A lone arginine stands in a loop between two helical stretches of the target, an excisionase family DNA binding protein from Pseudonocardiaceae. Beside it lies a largely hydrophobic surface, and the starting nanobody reached across both.

Target sequence: MSLEVLNNSIRDDRVEPEDEPCRTDLPRPIVLTVKEACQVLRISRWTLYDLIRARAIETITIGRSRRIPVSSVSKYIERRLAEDLQ

Starting nanobody: QVQLVESGGGLVQTGGSLRLSCAASGRTSSINVVGWFRQAPGKEREFVSSIAISAGYPFYANSVKGRFTISRDNAKNTVYLQMNSLKAEDTAVYYCAALRLSRDSGGRLEYSVYWGQGTQVTVSS

The two are predicted to dock like this:
């Protein structure tokens, strides 16, 4: 199978099929796609990349995909909120 | 402008449960995140939990994972913190906070933070 257009649109195969856990006894690593991180923070892709370039949000690469650890999003949120405590 | 009002605090025995509420009013439709912080006497205010409002995605400090659950009801503009298995070290004033991210007319990212007045949680043996 050699189809350039369909393959170009399939990025989430590497993460999707993990069955959702039936209970809470296994912590699973939580990483987000770029799209998911934008949805979580309710920001544009442009804004997310600005934050990545400024190192306000750290990312990792899994294969050829950029992923955003949930911990990175959480730390960003904490940092923004904490700056107003002073 | 956003106003936040916490409720649900009180006195509870070790091992007990409480549910805190954070009701938001005003211009709430663009709030990105609502979170809970707590401050014990003589200590700095510390992060407890937050929820990304649009996605309903929760975050937790390690000290409360498995015991606390954050949730939201967007129709009521309210965020809840269900606190189970409470310990003496959970005693604190709990504050709700809301974060809005936006861009100014020049395209620069800016943010606004709104705080509630706090609600006391006291855990006794």
């Amino acid at each position: 199978m050699s189809l350039e257009v369909l393959n170009n649109s399939i990025r989430d195969d590497r993460v999707e099929p993990e069955d959702e856990p039936c209970r809470t006894d296994l912590p699973r690593p939580i990483v987000l796609t770029v799209k998911e991180a934008c949805q979580v923070l309710r920001i544009s892709r442009w804004t997310l990349y600005d934050l990545i370039r400024a190192r306000a949000i750290e990312t990792i690469t899994i294969g050829r995909s950029r992923r955003i650890p949930v911990s990175s999003v959480s730390k960003y949120i904490e940092r923004r909120l904490a700056e107003d405590l002073q | 402008q956003v106003q936040l009002v916490e409720s649900g605090g009180g006195l509870v025995q070790t091992g007990g449960s409480l549910r805190l509420s954070c009701a938001a009013s005003g211009r709430t439709s663009s709030i990105n995140v609502v979170g809970w912080f707590r401050q014990a006497p003589g200590k700095e205010r510390e992060f407890v939990s937050s929820i990304a409002i649009s996605a309903g995605y929760p975050f937790y400090a390690n000290s409360v994972k498995g015991r606390f659950t954050i949730s939201r009801d967007n129709a009521k503009n309210t965020v809840y913190l269900q606190m189970n298995s409470l310990k003496a070290e959970d005693t604190a004033v709990y504050y709700c906070a809301a974060l809005r991210l936006s861009r100014d007319s020049g395209g620069r990212l800016e943010y606004s933070v709104y705080w509630g007045q706090g609600t006391q949680v006291t855990v006794s043996s």

Every structure and outcome here was computed, so each is a model's prediction about binding and none is a measurement. Numbering runs sequentially along each chain, without an antibody scheme.

That arginine, target R42, met CDR1 and CDR2. CDR2 also covered target V40 and V70 to I77, while CDR3 stretched from target W46 to R80 and L81. Each step mutated the working design, the best nanobody up to that point.

## Step 1: S54→A/Y111→H

S54 in CDR2 rested against target R42, while Y111 in CDR3 lay on target R80 and hydrogen-bonded to E83. The variant came out far ahead in the prediction and became the working design. Both new residues kept their arginine contacts, but the bond to target E83 disappeared. That bond was apparently dispensable, though the contacts do not explain the gain.

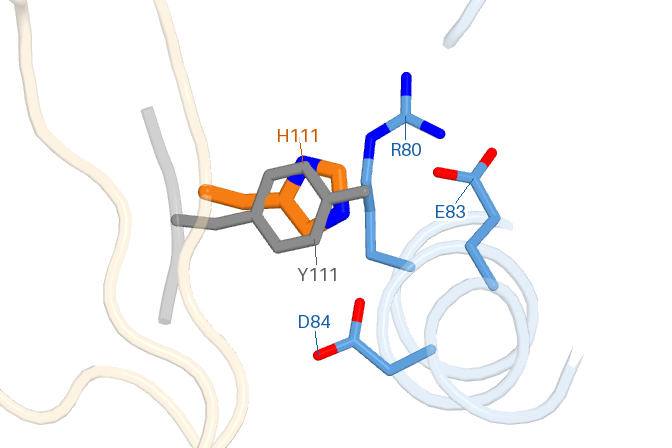
Y111→H beside target R80, E83 and D84, with the old side chain gray, the new one orange and target residues blue. Only one of the repeated predictions is pictured each time, with dashes for its possible hydrogen bonds; the discussion ignores those that don't recur across predictions.

## Step 2: S30→D/A54→H

S30 in CDR1 only grazed target R42, and A54 leaned on it. Predicted binding was about the same, so neither mutation was kept. D30 found no lasting partner, while H54 lay against target R42 and added a hydrogen bond. An extra bond need not improve a design.

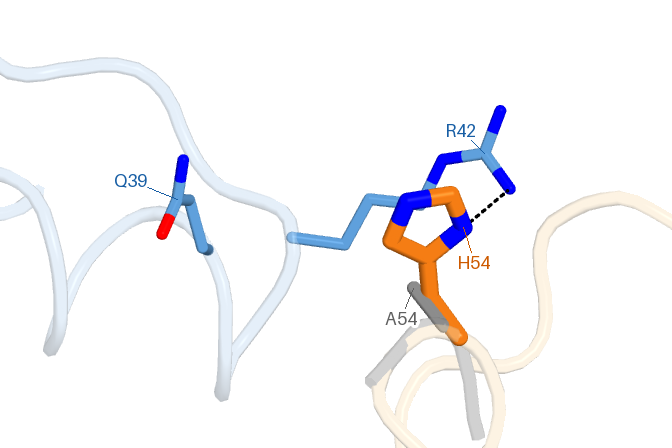
A54→H near target Q39 and R42.

## Step 3: I31→L/S50→K

I31 in CDR1 had no stable target contact, and S50 in CDR2 brushed target I77. The pair was computed to be unfavorable and was dropped. L31 stayed unengaged. K50 hydrogen-bonded to target S74 and formed a salt bridge with E78, but binder L99 lost target L81. Accommodating a long, charged side chain may have cost more than its bonds returned.

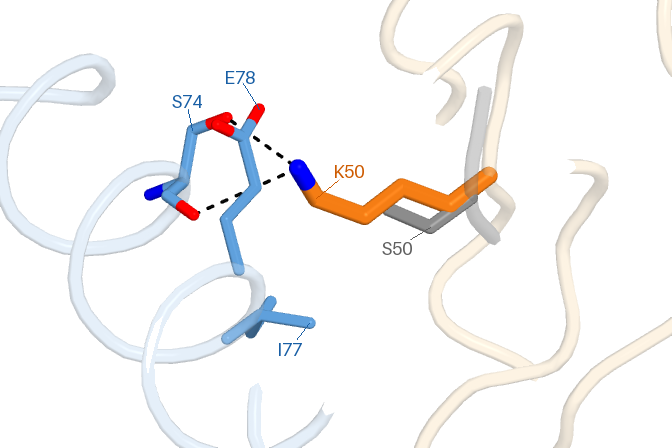
S50→K with target S74, I77 and E78.

## Step 4: L99→Y/G107→I/L109→F

Within CDR3, L99 sat against target R80 and L81, L109 met target T47 and L51, and G107 had no regular partner. The result was a far poorer predicted binder and was discarded. The model could not place it reliably. All three mutations added bulk, so crowding is plausible, but none can be singled out.

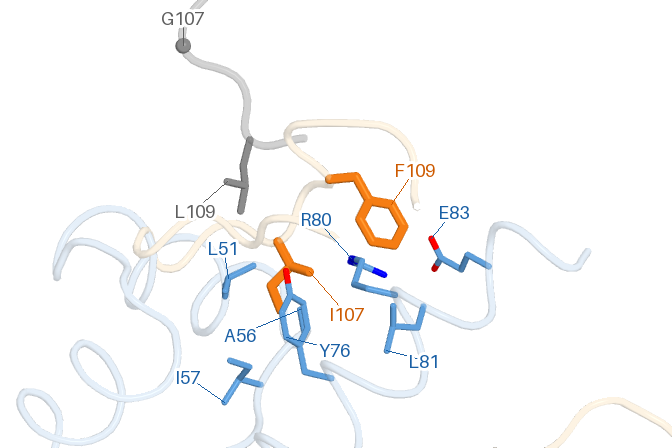
G107→I/L109→F, overlaid on the earlier pose, near target L51, Y76 and R80.

## Step 5: S30→G/V33→T

In CDR1, S30 skimmed target R42 and V33 pressed on target I77. By the model, this variant was much less likely to bind, and it was set aside. T33 still reached target I77 and binder F59 gained target V40, but binder S29 lost its bond to target R42 and binder L101 left target Y76. Glycine may have loosened the loop, or threonine's hydroxyl may have suited its hydrophobic neighbor poorly.

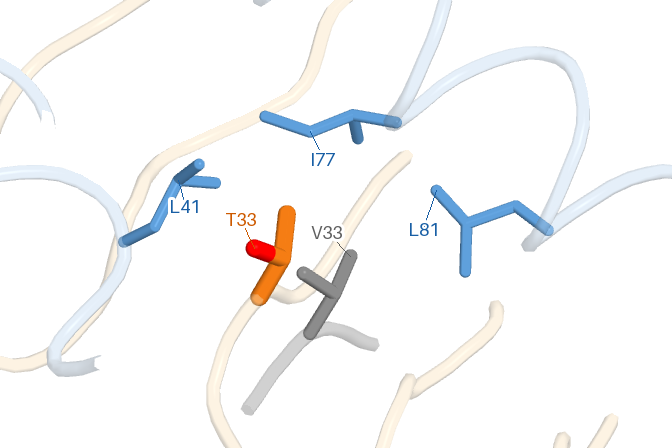
V33→T among target L41, I77 and L81.

## Step 6: A54→K/L101→Q

A54 touched target R42, and L101 in CDR3 lay against target Y76. These mutations fell far behind in the prediction and were not retained. No dependable pose emerged. Lysine could have been repelled by the arginine, and glutamine could have weakened a hydrophobic contact.

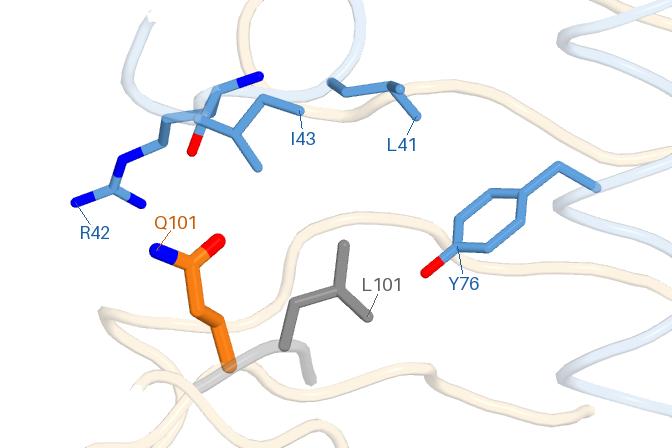
L101→Q, superimposed on the earlier pose, with target L41, R42, I43 and Y76.

## Step 7: S102→G/L109→P

In CDR3, S102 had no persistent contact, while L109 rested on target T47 and L51. This was a better predicted binder, and both mutations entered the working design. G102 remained unengaged, P109 kept leucine's partners and added target D50, and binder L101 gained target L41. Glycine permits unusual backbone angles and proline restricts them, so together they may have reshaped the loop for a closer fit.

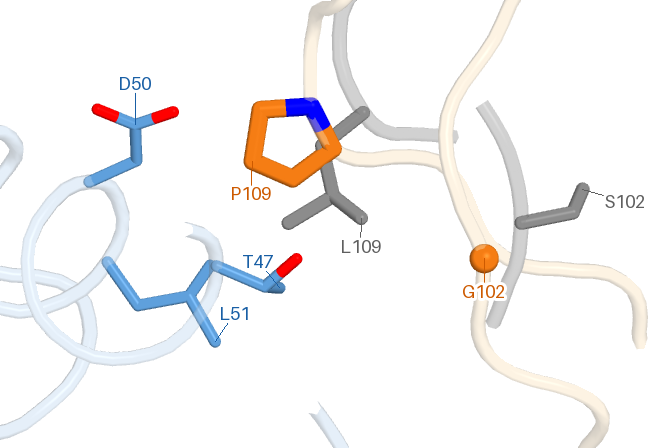
S102→G/L109→P with target T47, D50 and L51.

## Step 8: A55→V/G106→S

A55 in CDR2 touched target V40, and G106 in CDR3 had no settled partner. The prediction hardly moved, and the working design stood. V55 met the same target valine and S106 gained nothing, consistent with some tolerance at both positions.

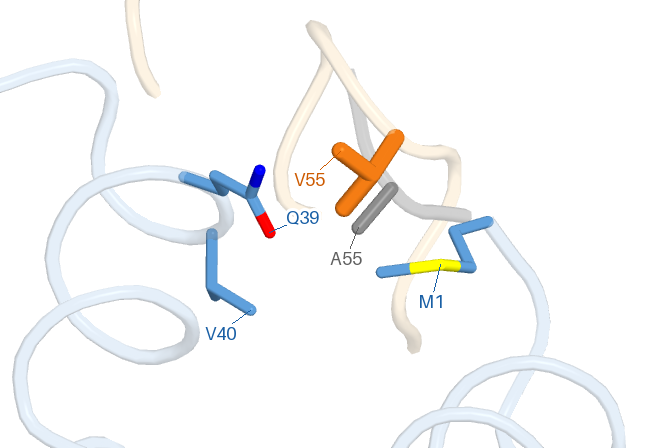
A55→V near target M1, Q39 and V40.

## Step 9: R103→Y/S112→L

R103 in CDR3 lay on target W46, hydrogen-bonded to T47 and formed a salt bridge with D50. S112 scarcely reached target D84. The change was computed to be strongly unfavorable and was rejected. Y103 bonded to target S44 and T47 but gave up W46 and D50. L112 made no lasting contact, and binder P58 and P109 lost target R28 and L51, respectively. Losing the charge pair probably contributed.

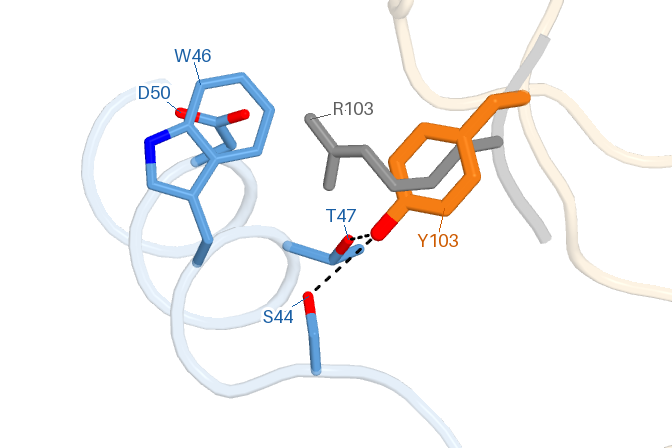
R103→Y beside target S44, W46, T47 and D50.

## Step 10: N32→R/A54→E

N32 in CDR1 hydrogen-bonded to the backbone of target L41 and R42, and A54 sat against that arginine. The variant came out far behind in the prediction and went no further. E54 gained a salt bridge to target R42, but R32 lost the bond to target L41 and brought its positive charge close to R42. Repulsion and the missing backbone bond may have outweighed the new bridge.

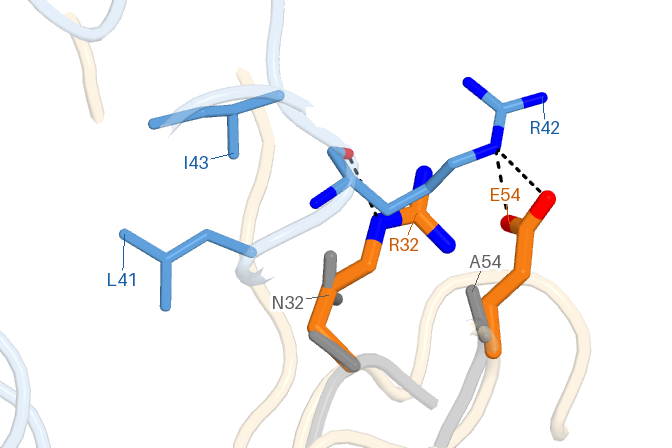
N32→R/A54→E with target L41, R42 and I43.

## Step 11: Y57→F/H111→R

Y57 in CDR2 covered target R28, V40 and V70, while H111 lay on target R80. The model made binding much less likely, so the working design was unchanged. F57 lost target R28, and R111 added target L51 and a backbone hydrogen bond with R80. Binder A97 and V113 gained contacts, but L99, L101 and R103 each lost one. The long arginine may have displaced CDR3, though its effect was not isolated.

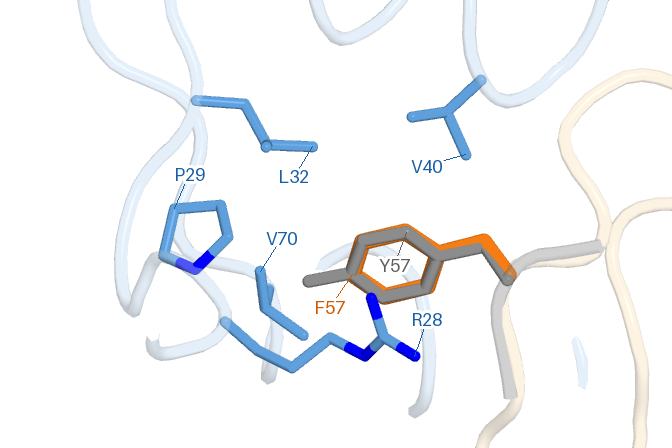
Y57→F near target R28, V40 and V70.

## Step 12: N32→F/Y57→E/P109→A

N32 held the backbone of target L41 and R42, Y57 contacted target R28, V40 and V70, and P109 met target T47, D50 and L51. A far poorer predicted binder resulted and was dropped. Its placement was uncertain. Phenylalanine cannot supply asparagine's hydrogen bonds, and glutamate is a poor match for valines, so either could have contributed.

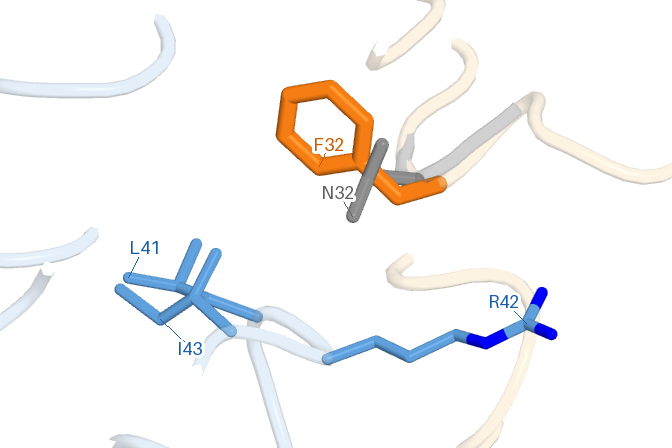
N32→F, laid onto the earlier pose, beside target L41, R42 and I43.

## Step 13: S50→R/H111→D

S50 lightly touched target I77, and H111 leaned on target R80. Computed to be highly unfavorable, the pair was discarded. The model found no trustworthy pose. Arginine may have been too large at position 50, as suspected for lysine, and aspartate may have been repelled by target E83 and D84.

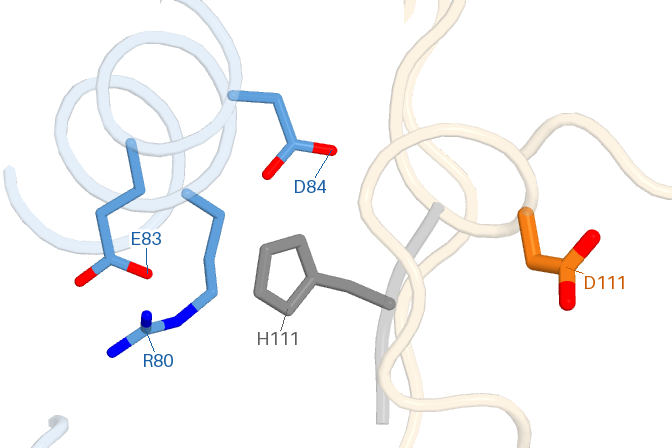
H111→D, overlaid on the earlier pose, with target R80, E83 and D84.

## Step 14: F59→M/L101→S

F59 in CDR2 nestled among target V70, V73, S74 and I77, and L101 among target L41, I43 and Y76. The variant was far less likely to bind, by the model, and was not kept. No reliable structure was available, but giving up an aromatic ring and a leucine probably weakened two central hydrophobic contacts.

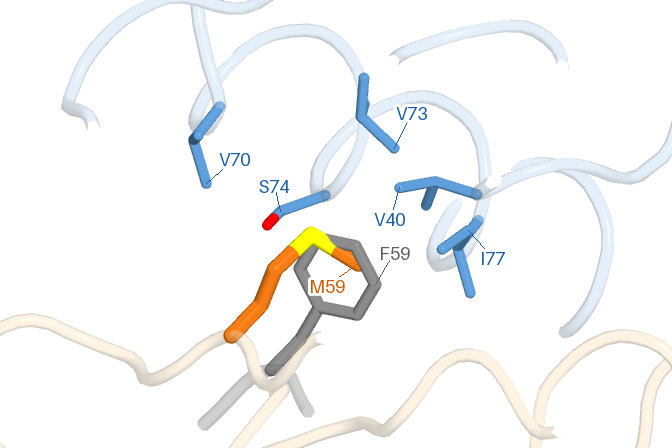
F59→M among target V40, V70, V73, S74 and I77.

## Step 15: A55→V/Y57→M/E110→S

A55 touched target V40, Y57 spanned target R28, V40 and V70, and E110 in CDR3 had no steady partner. The trio came out ahead in the prediction and joined the working design. V55 and M57 both met target V40, S110 stayed unengaged, and binder P58 lost target R28. These sparser contacts do not explain the gain. A55→V had been part of a neutral pair in step 8, which hints that the other mutations mattered.

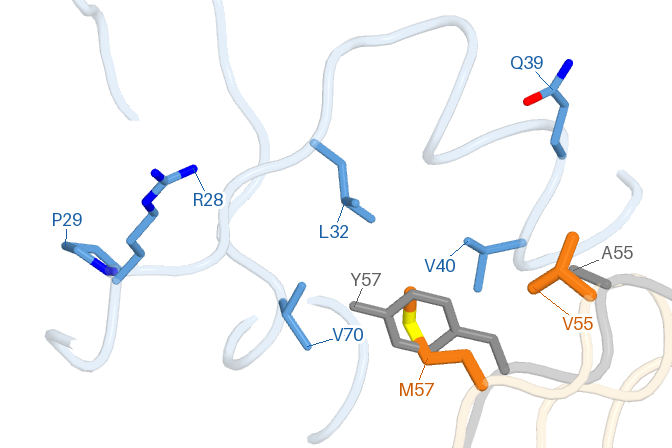
A55→V/Y57→M near target R28, V40 and V70.

## Step 16: A97→M/R103→K/V113→P

In CDR3, A97 grazed target L81, V113 rested on it, and R103 engaged target W46, T47 and D50. The prediction put this variant far behind, and it was rejected. M97 reached target L81, but P113 lost it, and K103 kept only target W46. Positive charge alone seemed unable to replace arginine's broad hydrogen-bonding group, although proline may also have distorted the backbone.

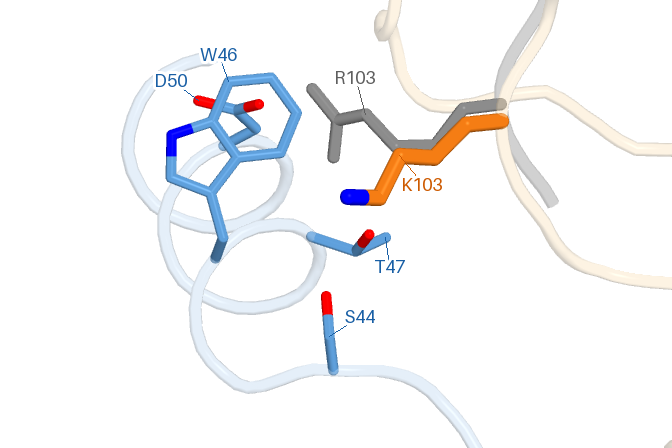
R103→K beside target S44, W46, T47 and D50.

## The resulting design

The best design overall came from step 15 and was a far better predicted binder than the start, with a confidently modelled interface. It carried S54→A/A55→V/Y57→M/S102→G/L109→P/E110→S/Y111→H.

Final nanobody: QVQLVESGGGLVQTGGSLRLSCAASGRTSSINVVGWFRQAPGKEREFVSSIAIAVGMPFYANSVKGRFTISRDNAKNTVYLQMNSLKAEDTAVYYCAALRLGRDSGGRPSHSVYWGQGTQVTVSS

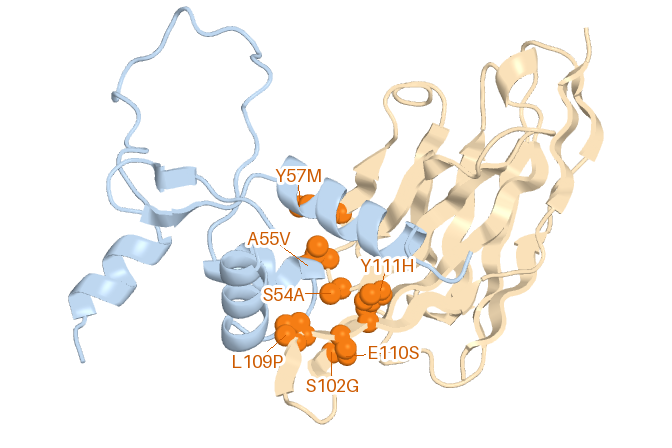
The final complex, with the target pale blue, the binder pale orange and side chains that differ from the start as orange spheres.

## What the target wants

The predictions favored a hydrophobic center: binder F59 and V33 around target I77, binder L101 against target L41, I43 and Y76, and binder F37, L99 and V113 on target L81. Binder A52, V55 and M57 covered target V40. Two polar anchors accompanied this packing, binder N32 on the backbone of target L41 and R42, and binder R103 on target W46, T47 and D50. The favored binder also had alanine at 54, histidine at 111, and glycine at 102 together with proline at 109.

The predictions disfavored variants that replaced either anchor, put polar residues at binder positions 33 or 101, placed long positive side chains at 50, or introduced charged residues at 54 or 111. Because mutations always came in groups, these preferences remain inferences. New salt bridges did not rescue variants that gave up existing packing or backbone bonds.